# An antibody interface on ribose 5-phosphate isomerase B

A lysine on a helix of ribose 5-phosphate isomerase B lay among the light-chain loops of the starting antibody Fv, with aspartates on either side of it along that helix. All structures here were modelled, and every reported gain, loss or neutral effect is a computational estimate.

Target: MASKIIAIACDHGGFGLKSTLVEELKKQGFDILDLGCNTTDSVDYPDYAYKLAQAIKDGQAERGIVVCGSGIGISIAVNRFPEVRCALIHDALGARMCREHNDANVIAFGDRMIGVATALDAMNVFLNTEFEGGRHARRVEKLSNPPV

Starting design: VH: EVQLQESGPSLVKPSQTLSLTCSVTGDSITRRNWSWIRKFPGNKLEYMGYIRYKGDTVYHPSLKSRISITRDTSKNQHYLQLSSVTTEDTATYYCANTALGYWGEGTLVTVSA VL: DIVLTQSPATLSVTPGDSVSLSCRASQSIFLFVHWYQQKSHESPRLLIKYADVRDSGIPSRFSGSGSGTDFTLSINSVETEDFGMYFCQQSSDDSRTFGGGTKLEIK

Modelled complex:
Amino acid sequence: MASKIIAIACDHGGFGLKSTLVEELKKQGFDILDLGCNTTDSVDYPDYAYKLAQAIKDGQAERGIVVCGSGIGISIAVNRFPEVRCALIHDALGARMCREHNDANVIAFGDRMIGVATALDAMNVFLNTEFEGGRHARRVEKLSNPPV
Amino acid sequence: EVQLQESGPSLVKPSQTLSLTCSVTGDSITRRNWSWIRKFPGNKLEYMGYIRYKGDTVYHPSLKSRISITRDTSKNQHYLQLSSVTTEDTATYYCANTALGYWGEGTLVTVSA
Amino acid sequence: DIVLTQSPATLSVTPGDSVSLSCRASQSIFLFVHWYQQKSHESPRLLIKYADVRDSGIPSRFSGSGSGTDFTLSINSVETEDFGMYFCQQSSDDSRTFGGGTKLEIK
């Protein structure tokens, strides 16, 4: 794994799971760029997605994790940035595949959709799985350059 | 612990090239962005530019014609070059990773005949 | 360049006072503003990133707010170690402009 700093963000619906993931990352010795939110009061998930996406764009962290209620909206929002390749993850297999084949630099969880133990397993796989390169590199390059 | 230290001449003549080195210990320069920031007399700060972990650079638009930031990954160092300096380039120069809050101590460079 | 205007230029307070420092951008920078403290003879210290996120180890008396063009750094109950210069900085475009600073000094 290339970096010990992880960017993490959520809306209010993802706050519980984000808090659990942050605690585990600290135990594993990561530096955490926690971009919020840090409240259960209603907030707009794009604000936090865009903070994280900007941090990835600026190179402040190589990897990120985003959480909302379903994971869907926040994953859509971060993917508006071409520097982000966010995969919405449901298990460790998805985490492995998005790393090996898609060079995903961000994963998304839905707090209401994934169990804590499964999310922790998937997070560990995401952080410890290398991109395979080879034929996958050409496809990742196409993701970065969509036709206009 | 990550530490940054600037080095280079403290006096540069007008029209010459200002050259500074940032030596980084405690982290690999290929894992982070590394910035150059300068503080003018009168407490004005200017973000000059940065080199990204992939080796590409982003420069302040007003400096693009004169600035170069490069690195030597084998020495874990990155470098600032600023060409065609004038007395208005007199400043304290910092290397930094601003997102993680790592800053060098800064080095005063005076441009004077 | 995106210009950041900080006000006031100088703010004189007694320890224990609560203060607000303003940073106004010449165009929308969304939430991409950061706040730094610089004491005499020291390097800048990051306080707040992305408008409202406290950096690690920064006391909770520091907080940031705002979006778009108007941003505020708040210090609740100023302590003697808080006196010095405060700068905002934007990361919305490549100029990554700093504001002119606010000096926080003892009354």

HC and LC mark the antibody's heavy and light chains, each numbered sequentially. Residues without either label belong to the target.

## Around Asp58 and Gln60

The first variant made HC N33F in CDR-H1, where the asparagine had hydrogen-bonded to the backbone of Asp58. The modelled interaction got stronger, and this design became the current lead. The phenylalanine rested against Gln60, suggesting that covering this loop was worth more than the lost bond.

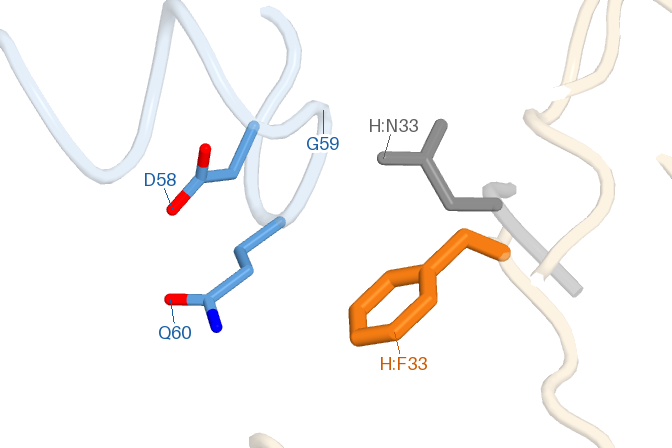
HC N33F beside Asp58, Gly59 and Gln60, with the old side chain gray, the new one orange and target residues blue. These views use one predicted model apiece and draw its polar contacts as dashes; the text counts only contacts that most of the models share.

LC R96L replaced a CDR-L3 arginine that formed a salt bridge with Asp58. This variant was predicted to bind worse. Leucine made no lasting target contact, although LC Tyr50 gained packing against Ala55. The carboxylate probably missed its polar partner.

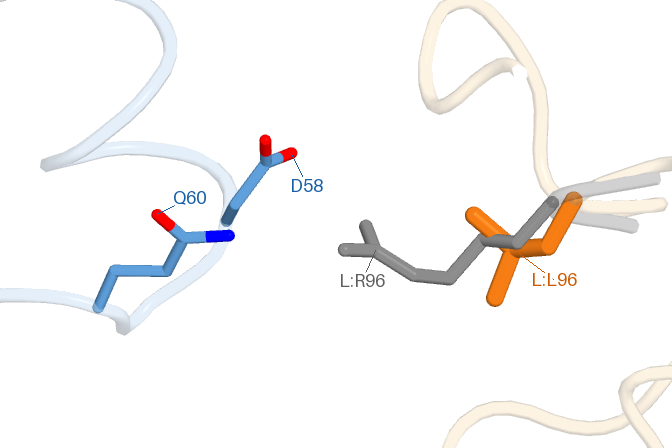
LC R96L with Asp58 and Gln60.

## Along the helix

In CDR-L2, LC Y50Q exchanged a tyrosine that lay against Leu35, Lys51 and Gln54 and hydrogen-bonded to Lys51 and Gln60. The edit was predicted to be severely damaging. Glutamine bonded and packed only with Lys51, while HC Phe33 picked up Gly59. A slender amide apparently could not span the surface that the ring had covered.

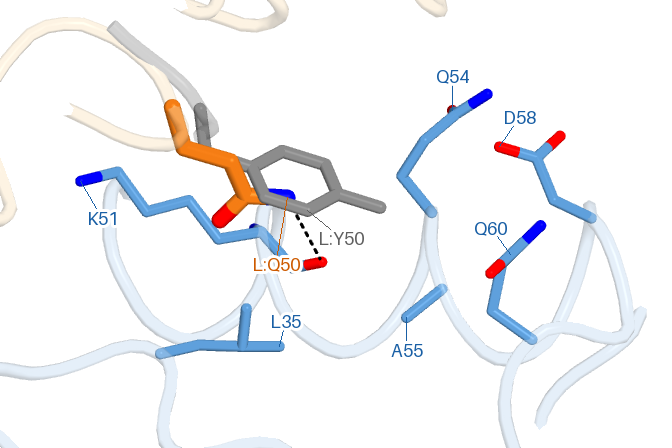
LC Y50Q among Leu35, Lys51, Gln54, Ala55, Asp58 and Gln60.

LC D55N/R96Y combined an edit to a CDR-L2 aspartate lacking steady target contact with another replacement of the arginine paired to Asp58. The result was expected to be a weaker binder. LC Asn55 also stayed off the target, and LC Tyr96 hydrogen-bonded to Asp58. Either the lost salt bridge or an indirect effect of removing the aspartate's charge could have been responsible.

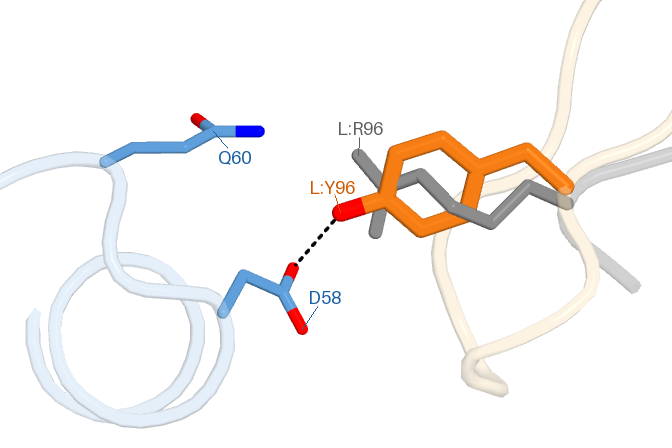
LC R96Y with Asp58 and Gln60.

LC F30W enlarged the CDR-L1 ring that sat against Asp47 and the target's Tyr50. The modelled interaction became much weaker. Tryptophan touched the same residues, but LC Phe32 lost its contact with the target's Tyr50, so the bulkier ring may have disturbed its neighbor.

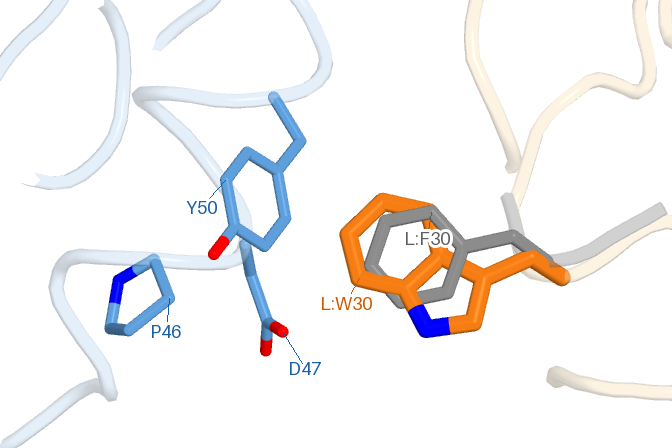
LC F30W near target Pro46, Asp47 and Tyr50.

Next, LC D52S changed the CDR-L2 aspartate that made a salt bridge to Lys51. Predicted binding was far worse, and the complex could not be modelled with confidence. No new contacts could therefore be assigned, but a short, neutral serine would plausibly leave the lysine's charge unmatched.

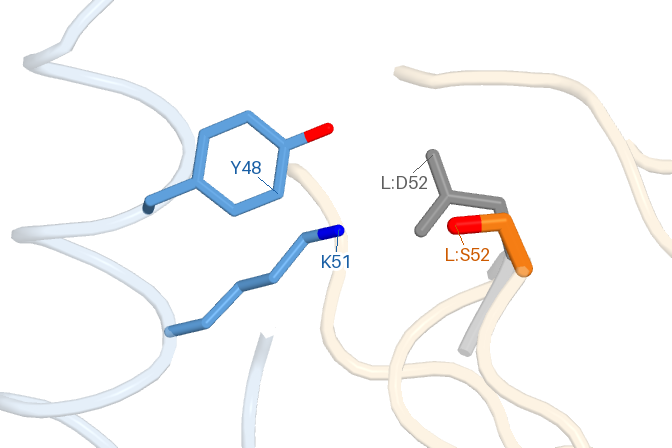
LC D52S near Tyr48 and Lys51, with the variant laid onto the earlier design's pose.

## The loop from Gly59 to Glu62

HC F33Q/A99I altered residues in CDR-H1 and CDR-H3 that both leaned on Gln60. The pair was predicted to be tolerated, with little change, and the current lead stayed. HC Gln33 hydrogen-bonded to the backbones of Asp58 and Gly59 and lay against Gly59 and Gln60, while HC Ile99 touched Leu33 and Gln60. HC Tyr53 gained Gly59, but HC Tyr50 lost a bond to the Asp58 backbone. Gains and losses may have cancelled.

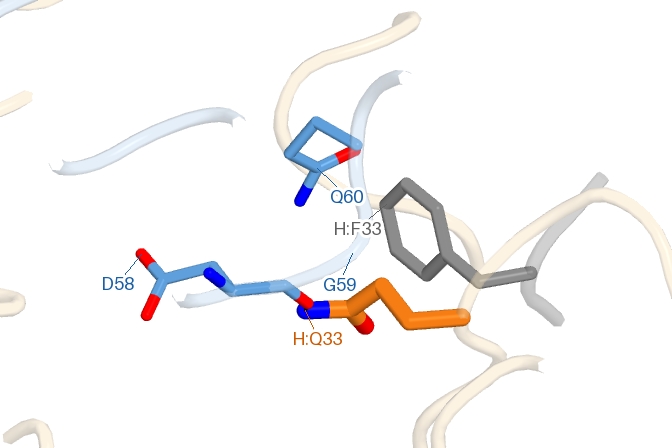
HC F33Q beside Asp58, Gly59 and Gln60.

The CDR-H2 tyrosine replaced in HC Y53L had both packed against and hydrogen-bonded to Glu62. This edit was predicted to be damaging. Leucine held no steady contact, probably because it lacked the tyrosine's reach and hydroxyl.

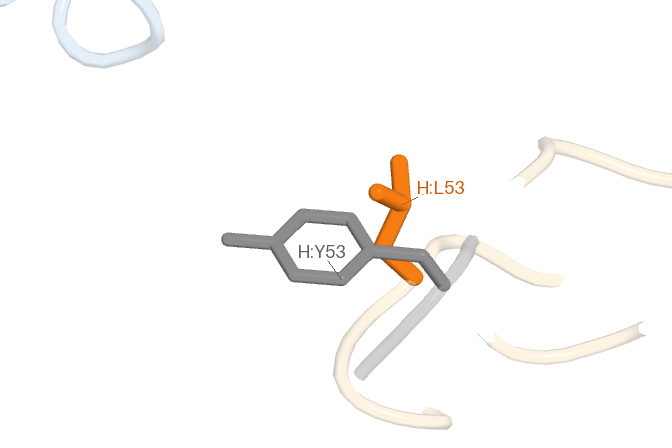
HC Y53L, with the old binder laid onto the new pose and no target residue close enough to draw.

## Around Asp47 and Leu35

LC F30L returned to the phenylalanine on Asp47 and the target's Tyr50. The variant was expected to be a far weaker binder, and its placement on the target was uncertain. Together with the tryptophan result, this suggested a preference for a flat ring of about phenylalanine's size.

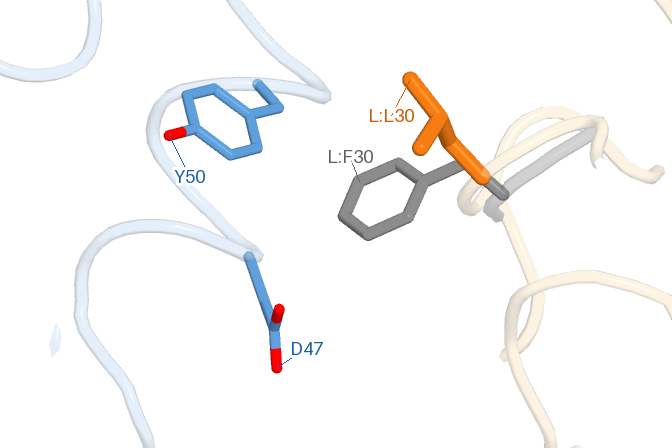
LC F30L with target Asp47 and Tyr50.

With LC V53F, a CDR-L2 valine touching Leu35 became aromatic. The modelled interaction weakened sharply, even though phenylalanine reached Asp34 and Gly36 as well as Leu35. The contacts did not explain the loss, though crowding against the loop was one possibility.

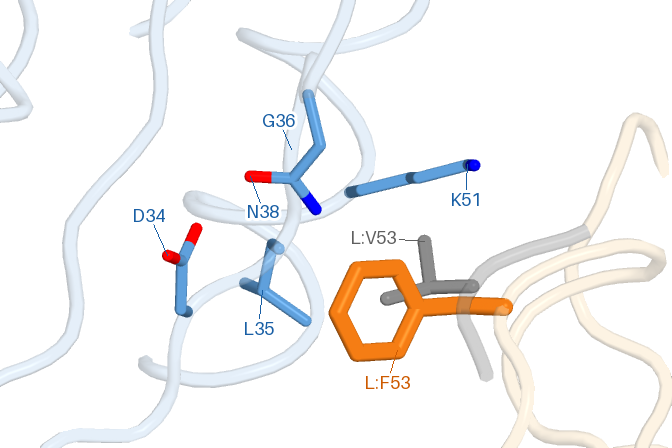
LC V53F near Asp34, Leu35, Gly36, Asn38 and Lys51.

## Both ends of the helix

LC F30Y/R96Y edited the ring on Asp47 and the target's Tyr50 together with the arginine bridging to Asp58. The combination was predicted to be advantageous and became the current lead. LC Tyr30 hydrogen-bonded to Asp47 while still lying against the target's Tyr50, and LC Tyr96 bonded to Asp58.

Elsewhere, HC Arg31 gained a salt bridge to Glu62, HC Tyr53 met Gly59 and HC Leu100 met Asp31. HC Tyr50 lost its bond to the Asp58 backbone, and LC Phe32 again left the target's Tyr50, so that loss alone was unlikely to explain the tryptophan result. Hydroxyls suit carboxylates, but neither edit was tried alone, and LC R96Y had also appeared in a losing pair.

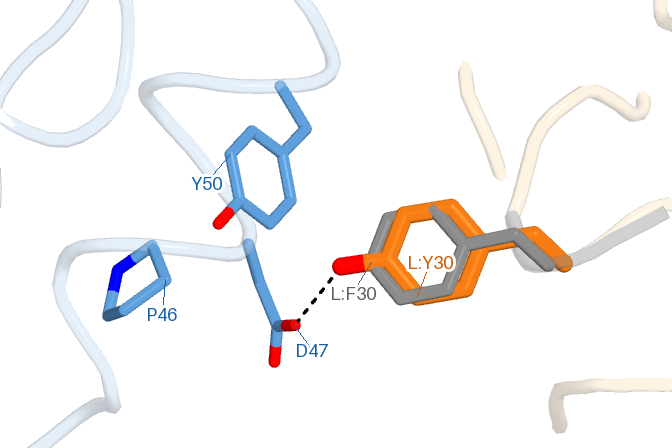
LC F30Y near target Pro46, Asp47 and Tyr50.

## Asp31 and Gln54

HC R32V/LC F32Q replaced a CDR-H1 arginine salt-bridged to Asp31 and a CDR-L1 phenylalanine resting on Gln54. This design was predicted to bind much worse. The valine touched Ile5, and the glutamine remained against Gln54. However, LC Tyr50 and LC Ser91 lost their contacts with Gln54, and HC Arg31 lost its bridge to Glu62. The disruption seemed widespread and could not be assigned to either edit.

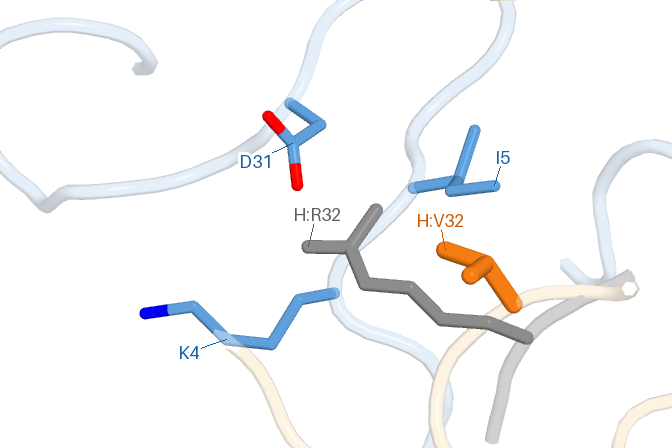
HC R32V near Lys4, Ile5 and Asp31.

HC D27N neutralized a CDR-H1 aspartate lying close to the like-charged Asp31. The modelled interaction was essentially unchanged, and the edit was not kept. Asparagine made no persistent contact, and any repulsion it relieved was probably small.

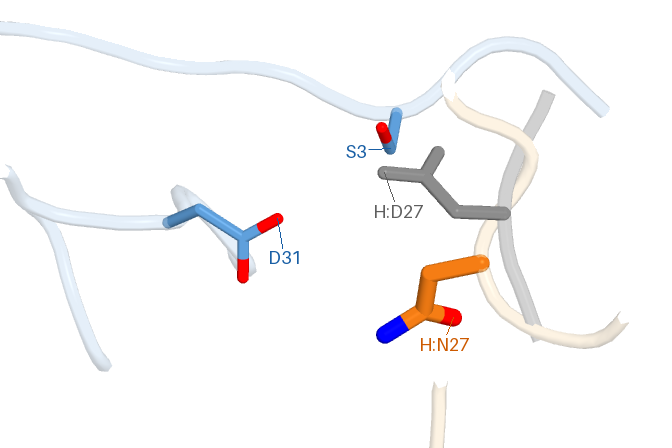
HC D27N with Ser3 and Asp31.

In CDR-H3, HC Y102V exchanged a tyrosine that hydrogen-bonded to Asp31 and lay against it. A large drop in binding was predicted. Valine had no steady hold on the target, and the framework residue LC Lys49 lost its bond to the Asp34 backbone. The long ring and its hydroxyl may have steadied the antibody along this strand.

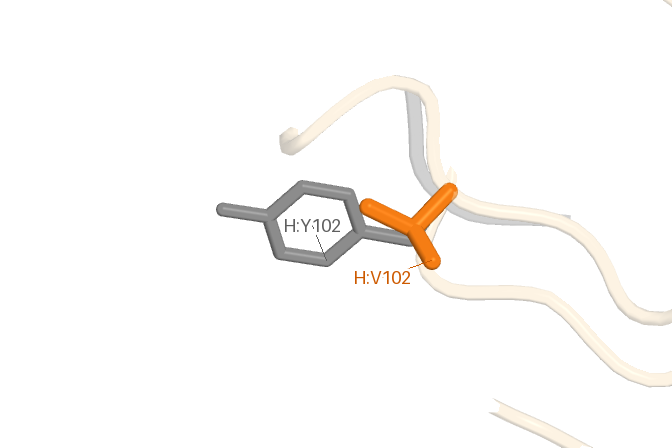
HC Y102V, with the old binder laid onto the new pose and no target residue close enough to draw.

LC S91N lengthened a CDR-L3 serine whose backbone hydrogen-bonded to Gln54. The variant was expected to be a stronger binder and became the current lead. Asparagine preserved that bond and added one to Asp58, probably because its amide could reach a carboxylate that serine could not.

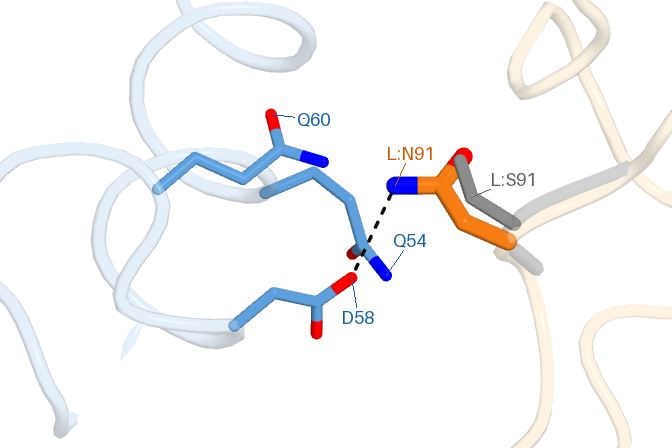
LC S91N with Gln54, Asp58 and Gln60.

## The whole interface

The best design carried HC N33F and LC F30Y/S91N/R96Y. It was predicted to bind far better than the start, with a confidently modelled interface.

Final design: VH: EVQLQESGPSLVKPSQTLSLTCSVTGDSITRRFWSWIRKFPGNKLEYMGYIRYKGDTVYHPSLKSRISITRDTSKNQHYLQLSSVTTEDTATYYCANTALGYWGEGTLVTVSA VL: DIVLTQSPATLSVTPGDSVSLSCRASQSIYLFVHWYQQKSHESPRLLIKYADVRDSGIPSRFSGSGSGTDFTLSINSVETEDFGMYFCQQNSDDSYTFGGGTKLEIK

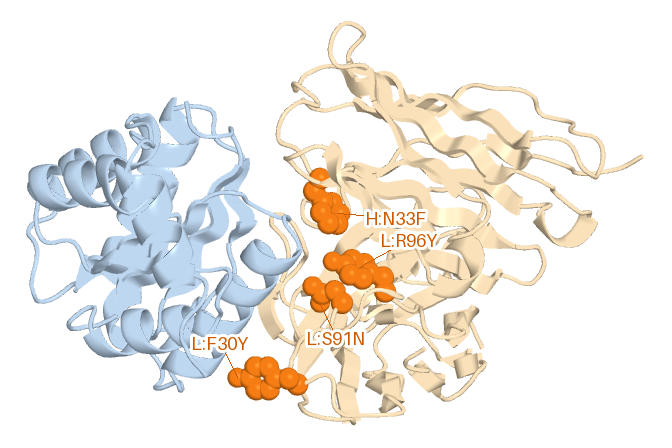
The final complex, with the target pale blue, the binder pale orange and side chains differing from the start as orange spheres.

The predictions favor a binder that covers the helix with rings and matches its charged side chains. Around Lys51, they favor an aspartate at LC 52 and a broad tyrosine at LC 50. Asp58 suits hydrogen-bond donors, with asparagine at LC 91, while tyrosine at LC 96 and tyrosine at LC 30, facing Asp47, are supported as a pair. On the heavy chain, they favor phenylalanine over asparagine at HC 33 against Gln60, and tyrosines at HC 53 and HC 102 for Glu62 and Asp31.

They argue against leucine or tryptophan at LC 30, a bulky ring in place of LC Val53, and aliphatic replacements for the polar partners of the target's carboxylates. Touching more of the target did not by itself mean stronger predicted binding.